Variants of a minibinder against the ribosomal silencing factor RsfS

The binder covers a surface of the ribosomal silencing factor RsfS, from the Terrabacteria group, that runs from a loop bearing a tyrosine and a leucine, across several strands, to a helical region rich in aromatic residues. All structures and changes in binding described here are computed, not measured.

Target sequence: MTKSDLQIEHQSNPPTDNVNRPFDSKELAFIIADAADDRKGTDIKILDVSELSYLADYFVIITGFSVPQLRAISVSIEGKVNDQMGIEPMRVEGKGEGNWILHDYGDVIAHILLPEAREYYGLEAFWGRATTIDNHEWMSDNEQ

Starting binder, 87 residues: SLKEKIEKALDKMMKEVAKKYKVKPSEPNYSLNVVTLLHQAMELAIDEVLKDVKDEKERKEIKAYFREYYRKNFDKLKKKFIEYLAQ

Computed backbone of the complex, before any changes:
């Protein structure tokens, strides 16, 4: 009469059809965008790069208007993703003095930039053949 | 080995991208430009490895291995790429 008795019932299900990602990468991208919106991130774009990139499925590109706001957006993303999906980023780059913060979740990469950084490096133009996800797909209208 | 092919292609592409774009640390937003160019070098490297691989299962395995390699070694690769940019 132990937990091991209950575990026997679970061991009979080997991963035979195993796209074994714990989380849908599109769902992760949507949560990131929503978390950025919570902190008034602007011009939020989700790029589907899954057919163009070997490295990632989605890029989420977010504008903030000050270094403190970039950090607030970064904290919001990390917190909400952890709360809703139970995962942490593999790395967060640029939290220090930067005009850019990167959250690397593997299949999804978020970029949080001041406007001039976003325009100068043109991440959207570089991935210009990527499909942009319509904001309505991730923005909640749950005020019904 | 596949690991050796990927590392060799990546080292080659990082050097080529660094020479072509010549980004300087004194420029605004240097860190973002470094990351963008490193990603380009990574994409070019896996293209190089995959160019003669036609079997879909083998291509998928190589892509998965490359993603894992990149994720595990990102900081090391960024540091090395910055060294090439400085040359």
């Amino acid at each position: 009469m132990t937990k091991s008795d209950l575990q026997i019932e679970h061991q009979s299900n080997p991963p035979t059809d195993n796209v074994n990602r714990p989380f849908d990468s599109k769902e992760l991208a949507f949560i990131i965008a929503d978390a950025a919106d919570d902190r008034k991130g602007t011009d939020i774009k989700i790029l589907d790069v899954s057919e163009l990139s070997y490295l990632a499925d989605y890029f989420v590109i977010i504008t903030g208007f000050s270094v403190p706001q970039l950090r607030a957006i970064s904290v919001s993303i990390e917190g909400k993703v952890n709360d809703q999906m139970g995962i942490e980023p593999m790395r967060v780059e640029g939290k220090g003095e930067g005009n850019w913060i990167l959250h690397d979740y593997g299949d999804v990469i978020a970029h949080i930039l001041l406007p001039e950084a976003r325009e100068y490096y043109g991440l959207e133009a570089f991935w210009g053949r990527a499909t942009t996800i319509d904001n309505h797909e991730w923005m909640s209208d749950n005020e019904q | 080995s596949l690991k050796e092919k990927i590392e060799k292609a990546l080292d080659k592409m990082m050097k080529e991208v660094a020479k072509k774009y010549k980004v300087k640390p004194s420029e605004p937003n240097y860190s973002l430009n470094v990351v963008t160019l490193l990603h380009q070098a990574m994409e070019l490297a896996i293209d190089e490895v995959l160019k003669d691989v036609k079997d879909e299962k083998e291509r998928k395995e190589i892509k998965a291995y490359f993603r894992e390699y990149y994720r595990k070694n990102f900081d090391k690769l960024k540091k090395k790429f910055i060294e090439y940019l400085a040359q």

At the start, binder helices 2 and 3 surround target Tyr54 and Leu55. Helix 2 also reaches target Trp100, Tyr121, Phe126 and Trp127, while helix 3 forms salt bridges with target Asp57, Glu93 and Asp107. Each candidate carries mutations in the binder and is compared with the working design, the best design so far, from which it is made.

1. In our computational screen, I46R is predicted to weaken binding. Ile46, in binder helix 2, rests against target Tyr54. Arginine keeps that contact and adds hydrogen bonds to the backbone of target Leu52 and Ser53, but binder Asp47 loses its hold on Tyr54 and binder Glu43 leaves target Leu55. The long side chain may gain its bonds at its neighbours' expense. The starting binder remains the working design.

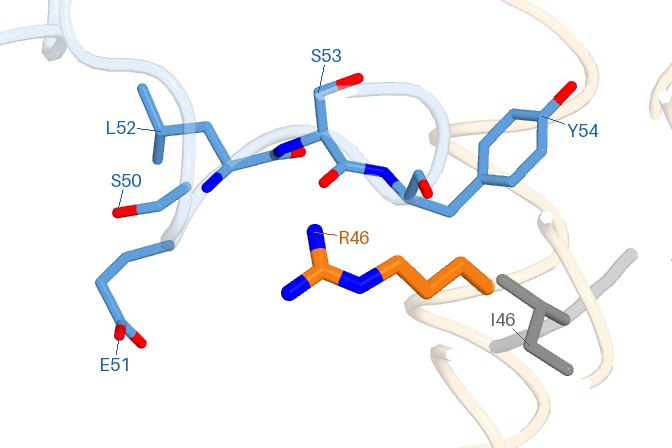
I46R, with the old side chain in gray, the new one in orange and target residues Ser50 to Tyr54 in blue. Dashes in these pictures mark polar contacts in a single prediction; the description keeps to bonds found in a majority of the models.

2. With R71K, the modelled hold of the binder on the target is essentially unchanged. Arg71, in binder helix 3, touches target Met90 and Gly106 and forms a salt bridge with target Asp107. Lysine retains only the Met90 contact, which suggests that this salt bridge contributes little. Arginine is kept.

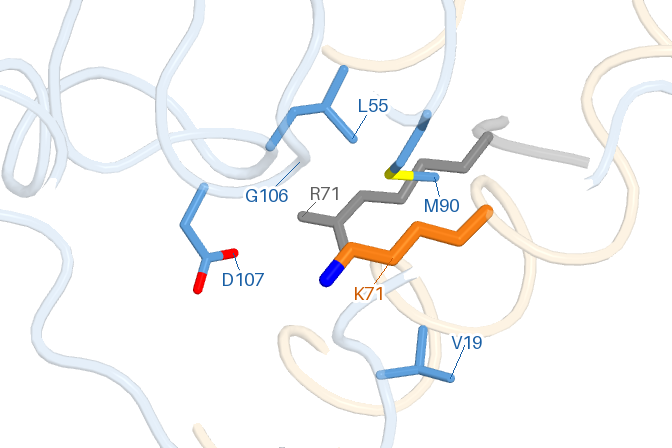
R71K beside target Leu55, Met90, Gly106 and Asp107.

3. The N29R and I46N double mutant is expected to bind less avidly than the working design. Binder loop residue 29 trades a hydrogen bond to target Asn99 for contact with target Ala117, while binder residue 46 still meets target Tyr54, now with a polar amide. Either change could be responsible, and neither is carried forward.

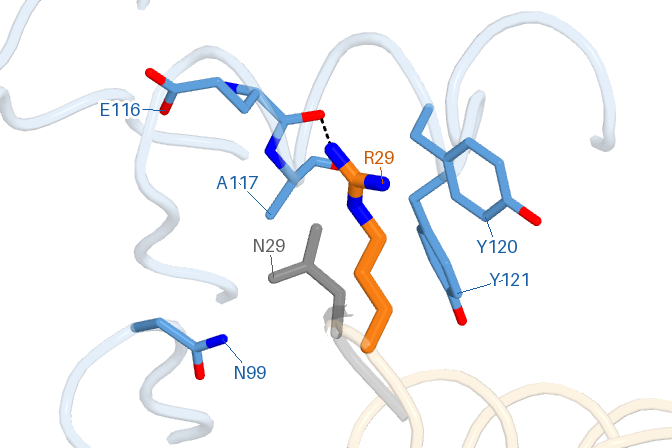
N29R near target Asn99, Ala117 and Tyr121.

4. For the L32T variant, the computed result is a gain in binding over the working design. Leu32, in binder helix 2, lies against target Trp100. Threonine preserves that contact, reaches target Leu102 and hydrogen-bonds to the backbone of target Gly94 and Trp100. Binder Asn29 and Asn33 also gain contacts with that tryptophan. A short side chain bearing a hydroxyl appears well suited to a site where backbone polar groups lie among hydrophobic side chains. L32T enters the working design.

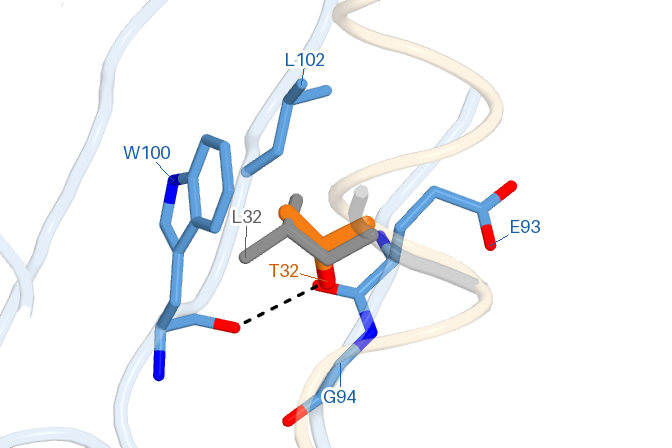
L32T, with the old binder laid onto the new pose, among target Glu93, Gly94, Trp100 and Leu102.

5. The verdict on N29I is that predicted binding holds steady. In the working design, binder Asn29 hydrogen-bonds to target Asn99, Trp100 and Tyr121. Isoleucine sits against the same residues without those bonds, and binder Thr32 loses its bond to target Gly94. Nonpolar contact, including a new one between binder His39 and target Phe59, may make up the difference. Asparagine stays.

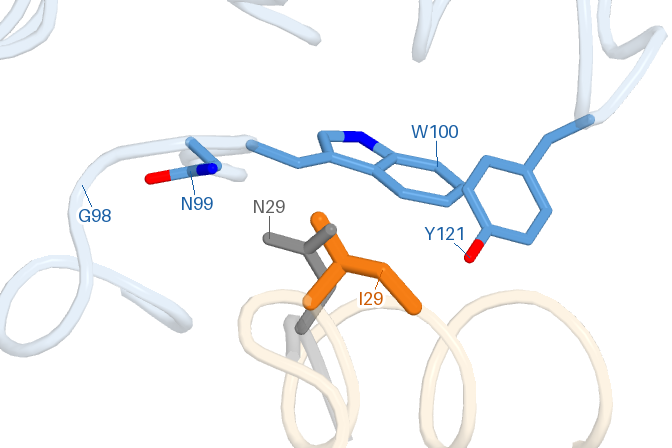
N29I with target Gly98, Asn99, Trp100 and Tyr121.

6. The conclusion for I46G is greatly improved predicted binding. Removing the side chain leaves binder residue 46 only grazing target Tyr54, and binder Phe66 shifts its contact from target Leu55 to Tyr54. Binder Asn29 and Glu43 lose hydrogen bonds to the target backbone, so added bonding does not explain the gain. Glycine usually costs helix stability, but here it plausibly gives the tyrosine ring room to settle between the binder helices. I46G is carried forward.

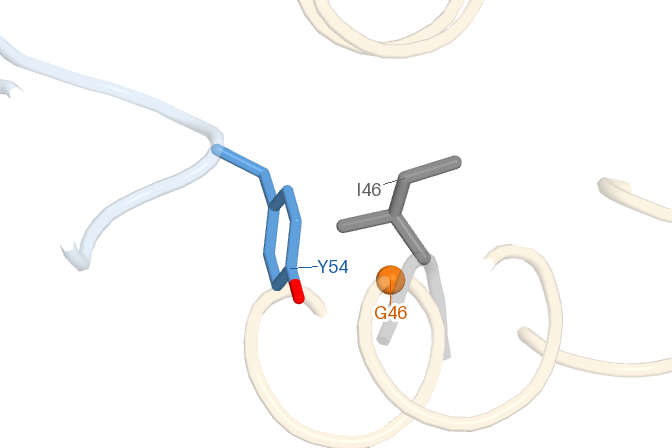
I46G next to target Tyr54.

7. In the screen, G46L is predicted to weaken binding. Leucine restores side-chain contact with target Tyr54, and binder Phe66 switches back from that tyrosine to target Leu55. New hydrogen bonds from binder Asn29 and Lys63 to the target backbone evidently do not compensate. The reversal supports the inference that bulk at position 46 obstructs the tyrosine, even when that bulk is hydrophobic. Glycine is retained.

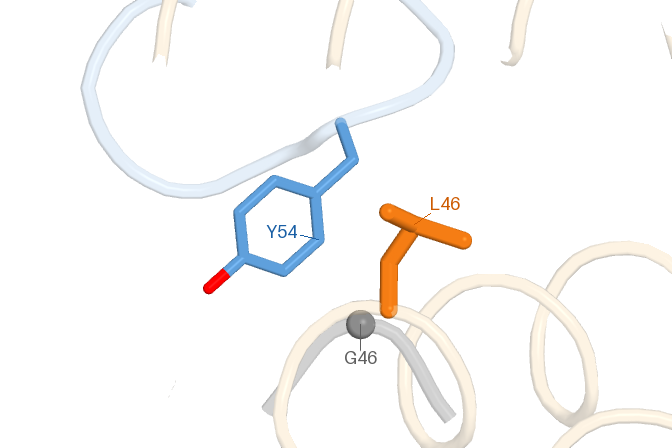
G46L next to target Tyr54.

8. With E68K, the binder's predicted hold stays about the same. Position 68, in binder helix 3, makes no lasting contact with the target as either glutamate or lysine, which probably explains why reversing its charge matters so little. The mutation is not adopted.

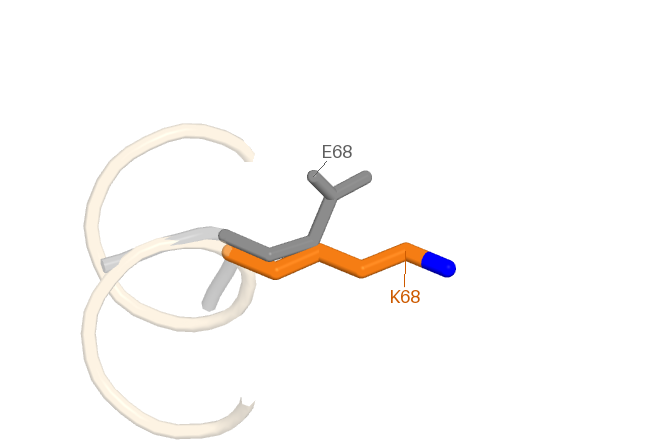
E68K, with no target residue close enough to be drawn.

9. The E43L mutant is expected to bind much as the working design does. Glu43, in binder helix 2, hydrogen-bonds to target Ser53 and the backbone of target Tyr54. Leucine gives up those bonds but stays against target Phe126 and Trp127 and reaches target Leu52, while binder Asp47 and Arg67 lose contacts with the tyrosine. Hydrophobic packing seems able to replace polar bonding at this mixed site. Glutamate remains.

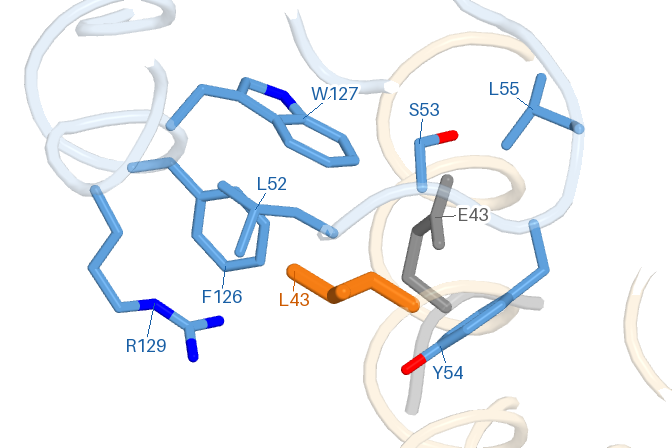
E43L among target Leu52, Ser53, Tyr54, Leu55, Phe126 and Trp127.

10. For the variant combining E27D and N33V, computed binding is on a par with the working design. Binder loop residue 27 goes from no stable contact to a marginal one with target Tyr121. In binder helix 2, valine lies against target Trp100 and Tyr121 just as Asn33 does. Nearby hydrogen bonds rearrange, with gains and losses that may cancel. This candidate is set aside.

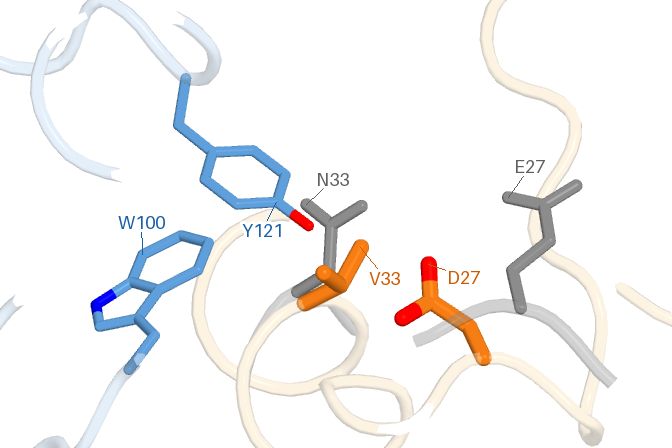
N33V and E27D with target Trp100 and Tyr121.

11. The verdict on E27D paired with M42G is improved predicted binding. Binder Asp27 again only brushes target Tyr121. Met42, in binder helix 2, presses on target Leu55, whereas glycine scarcely reaches it. In the binder loop, Pro28 gains contact with target Glu97, and Asn29 bonds to target Asn99 in place of Glu97. Relief of crowding around the target leucine is a plausible cause, but M42G is not examined alone, so the gain belongs to the pair. Both mutations join the working design.

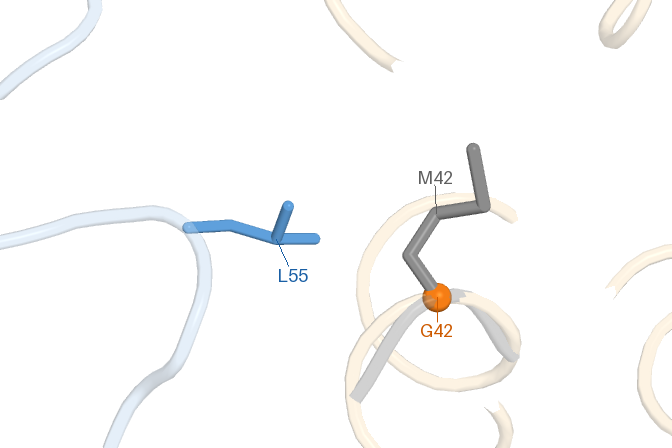
M42G beside target Leu55, with the old binder laid onto the new pose.

12. The conclusion for H39W with F74Q is poorer predicted binding. In binder helix 2, tryptophan touches target Leu55 and Phe59, as histidine does. In helix 3, glutamine keeps the contact of binder Phe74 with target Arg91 and adds a hydrogen bond, and binder Asp75 gains a salt bridge to the same arginine. However, binder Thr32 loses its bond to target Glu93, and binder Val35 leaves target Leu102. Extra bulk at 39 or loss of the ring at 74 could be the cause. Neither mutation is kept.

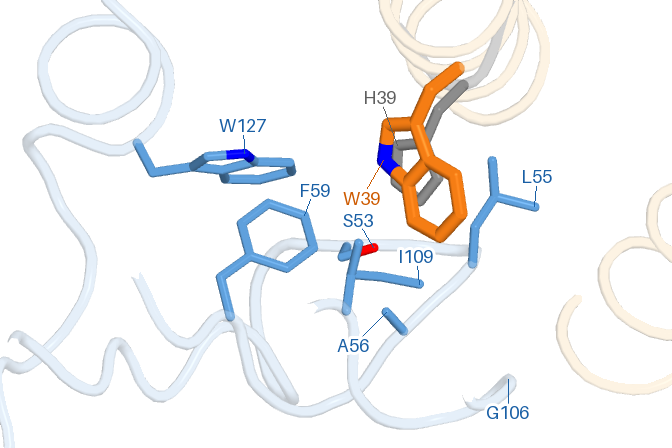
H39W among target Leu55, Phe59, Ile109 and Trp127.

13. In the screen, Y21N is predicted to leave binding essentially unchanged. This binder loop position has no persistent target partner with either an aromatic ring or a small amide, consistent with a minor role at the interface. Tyrosine stays.

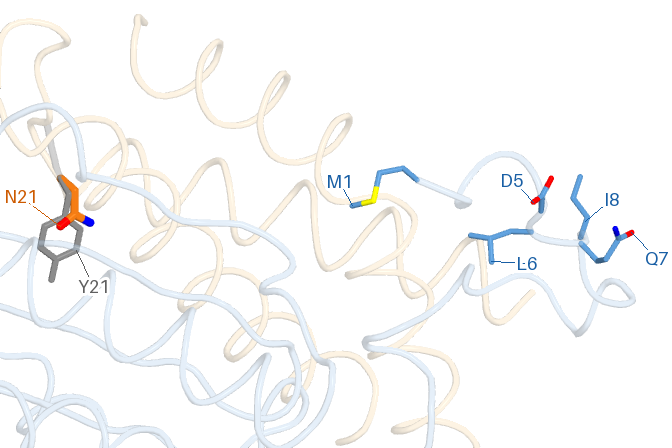
Y21N with target Met1, Asp5, Leu6, Gln7 and Ile8.

14. With P28K, the modelled hold on the target is about as firm as before. Binder loop residue 28 exchanges the contact of proline with target Glu97 for a hydrogen bond from its own backbone to target Tyr121. Binder Asn33 also gains contact with that tyrosine, while binder Thr32 and Val35 lose contacts on a target strand. The changes appear to balance, and proline is retained.

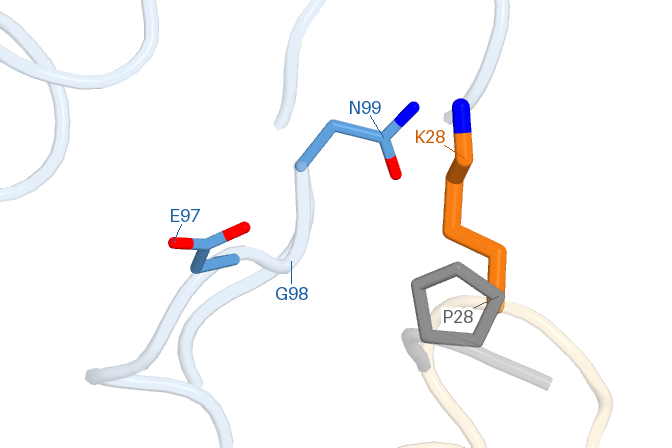
P28K near target Glu97, Gly98 and Asn99.

15. The R71N mutant is expected to bind about as avidly as the working design. Binder Arg71 here hydrogen-bonds to the backbone of target Leu55 and Gly106 and pairs with target Asp107. Asparagine keeps only the contact with target Met90. As with lysine in candidate 2, the polar interactions of this arginine seem dispensable. The working design is unaltered.

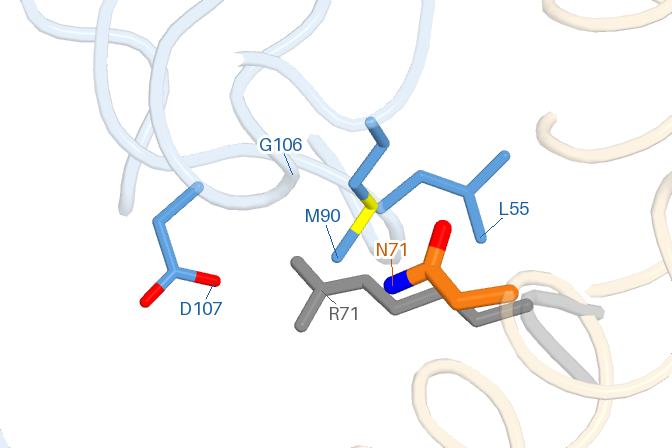
R71N beside target Leu55, Met90, Gly106 and Asp107.

16. For the A64I variant, the computed result is parity with the working design. Neither alanine nor isoleucine at this position in binder helix 3 engages the target consistently, so the added hydrophobic surface presumably goes unused. Alanine is kept.

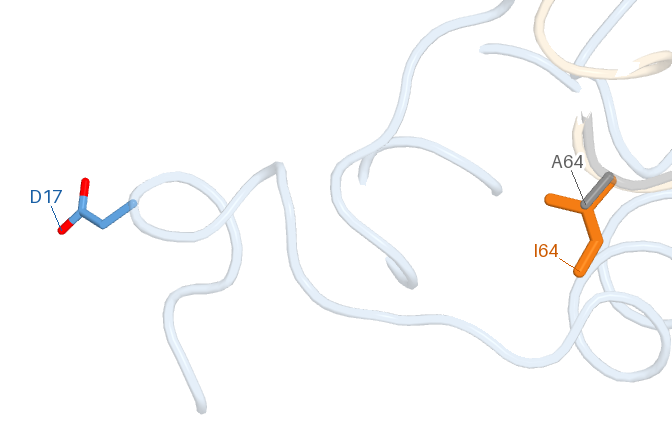
A64I with target Asp17.

17. The verdict on N29M with E43Q is that predicted binding worsens greatly. Methionine replaces the hydrogen bonds of binder Asn29 with packing against target Asn99, Trp100, Ala117 and Tyr121. Binder Gln43 still bonds to target Ser53 and Tyr54 and adds a bond to target Leu52, but lacks the charge of glutamate and its contact with target Leu55. Since N29I and E43L are each tolerated in earlier backgrounds, lost polar contacts do not readily explain so large a drop. Both mutations are discarded.

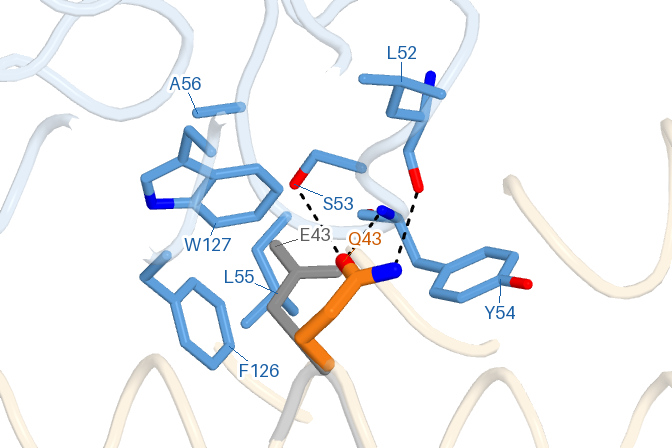
E43Q among target Leu52, Ser53, Tyr54, Leu55 and Trp127.

18. The conclusion for N29Y with K63Y is poorer predicted binding. Binder Tyr29 lies against target Asn99, Trp100, Ala117 and Tyr121 without the hydrogen bonds of asparagine, while residue 63 in binder helix 3 touches target Tyr54 both before and after. The binder shifts on the target, and its Pro28, Thr32 and Val35 lose contacts. One or both rings may be hard to accommodate, but their effects cannot be separated. Neither is adopted.

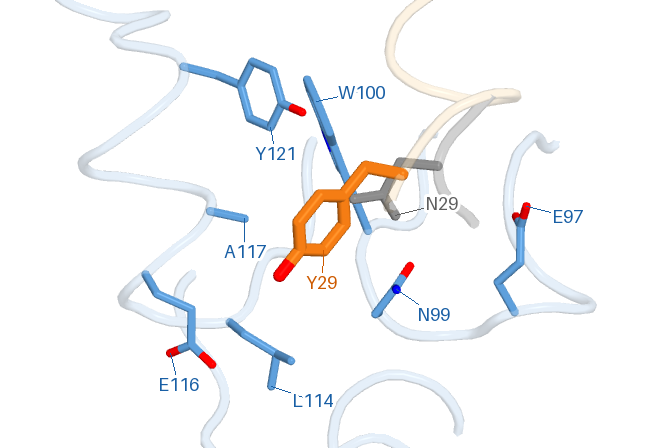
N29Y near target Glu97, Asn99, Trp100, Ala117 and Tyr121.

The best design overall is candidate 11, which carries E27D, L32T, M42G and I46G. It is predicted to bind far better than the starting binder, and its interface is modelled with confidence.

Final binder sequence: SLKEKIEKALDKMMKEVAKKYKVKPSDPNYSTNVVTLLHQAGELAGDEVLKDVKDEKERKEIKAYFREYYRKNFDKLKKKFIEYLAQ

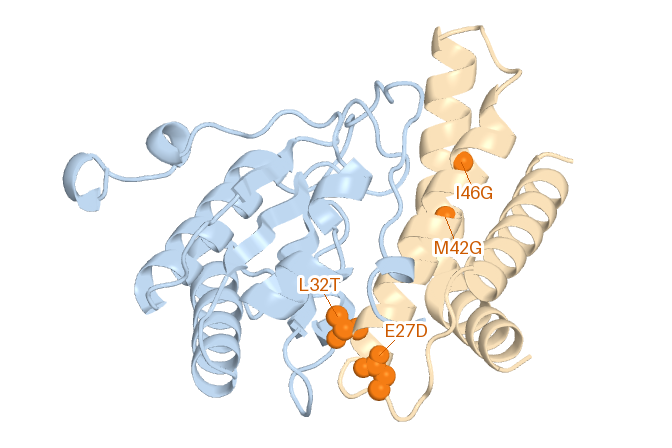
The final complex, with the target in pale blue, the binder in pale orange and the side chains that differ from the start as orange spheres.

The predictions favor a binder that leaves room for target Tyr54 and Leu55 while enclosing them. Glycine at binder position 46 gives the clearest benefit, and glycine at 42 is favored in combination with Asp27. Around this space, binder His39, Glu43, Asp47, Leu50, Lys63, Phe66 and Tyr70 contact the target loop. Binder Arg67 bonds to the backbone of that loop and pairs with target Asp57 and Asp107, although no candidate tests its importance.

On the target strands, the predictions favor a small hydrogen-bonding side chain at binder position 32, where threonine reaches the backbone around target Trp100 and outperforms leucine. Binder Val35 and Phe74 cover target Arg91 nearby. Other binder positions are more permissive: 29 accepts asparagine or isoleucine, 43 accepts glutamate or leucine, and 71 accepts arginine, lysine or asparagine, all of which touch target Met90. Mutations at binder positions 21, 64 and 68, which lack a regular target partner, bring no predicted benefit.

The predictions disfavor arginine, leucine and isoleucine at binder position 46. They also disfavor the pairs N29R with I46N, H39W with F74Q, N29Y with K63Y and especially N29M with E43Q. Against this surface, added bulk or extra hydrogen bonds are best avoided where they displace neighbouring contacts or crowd the target tyrosine.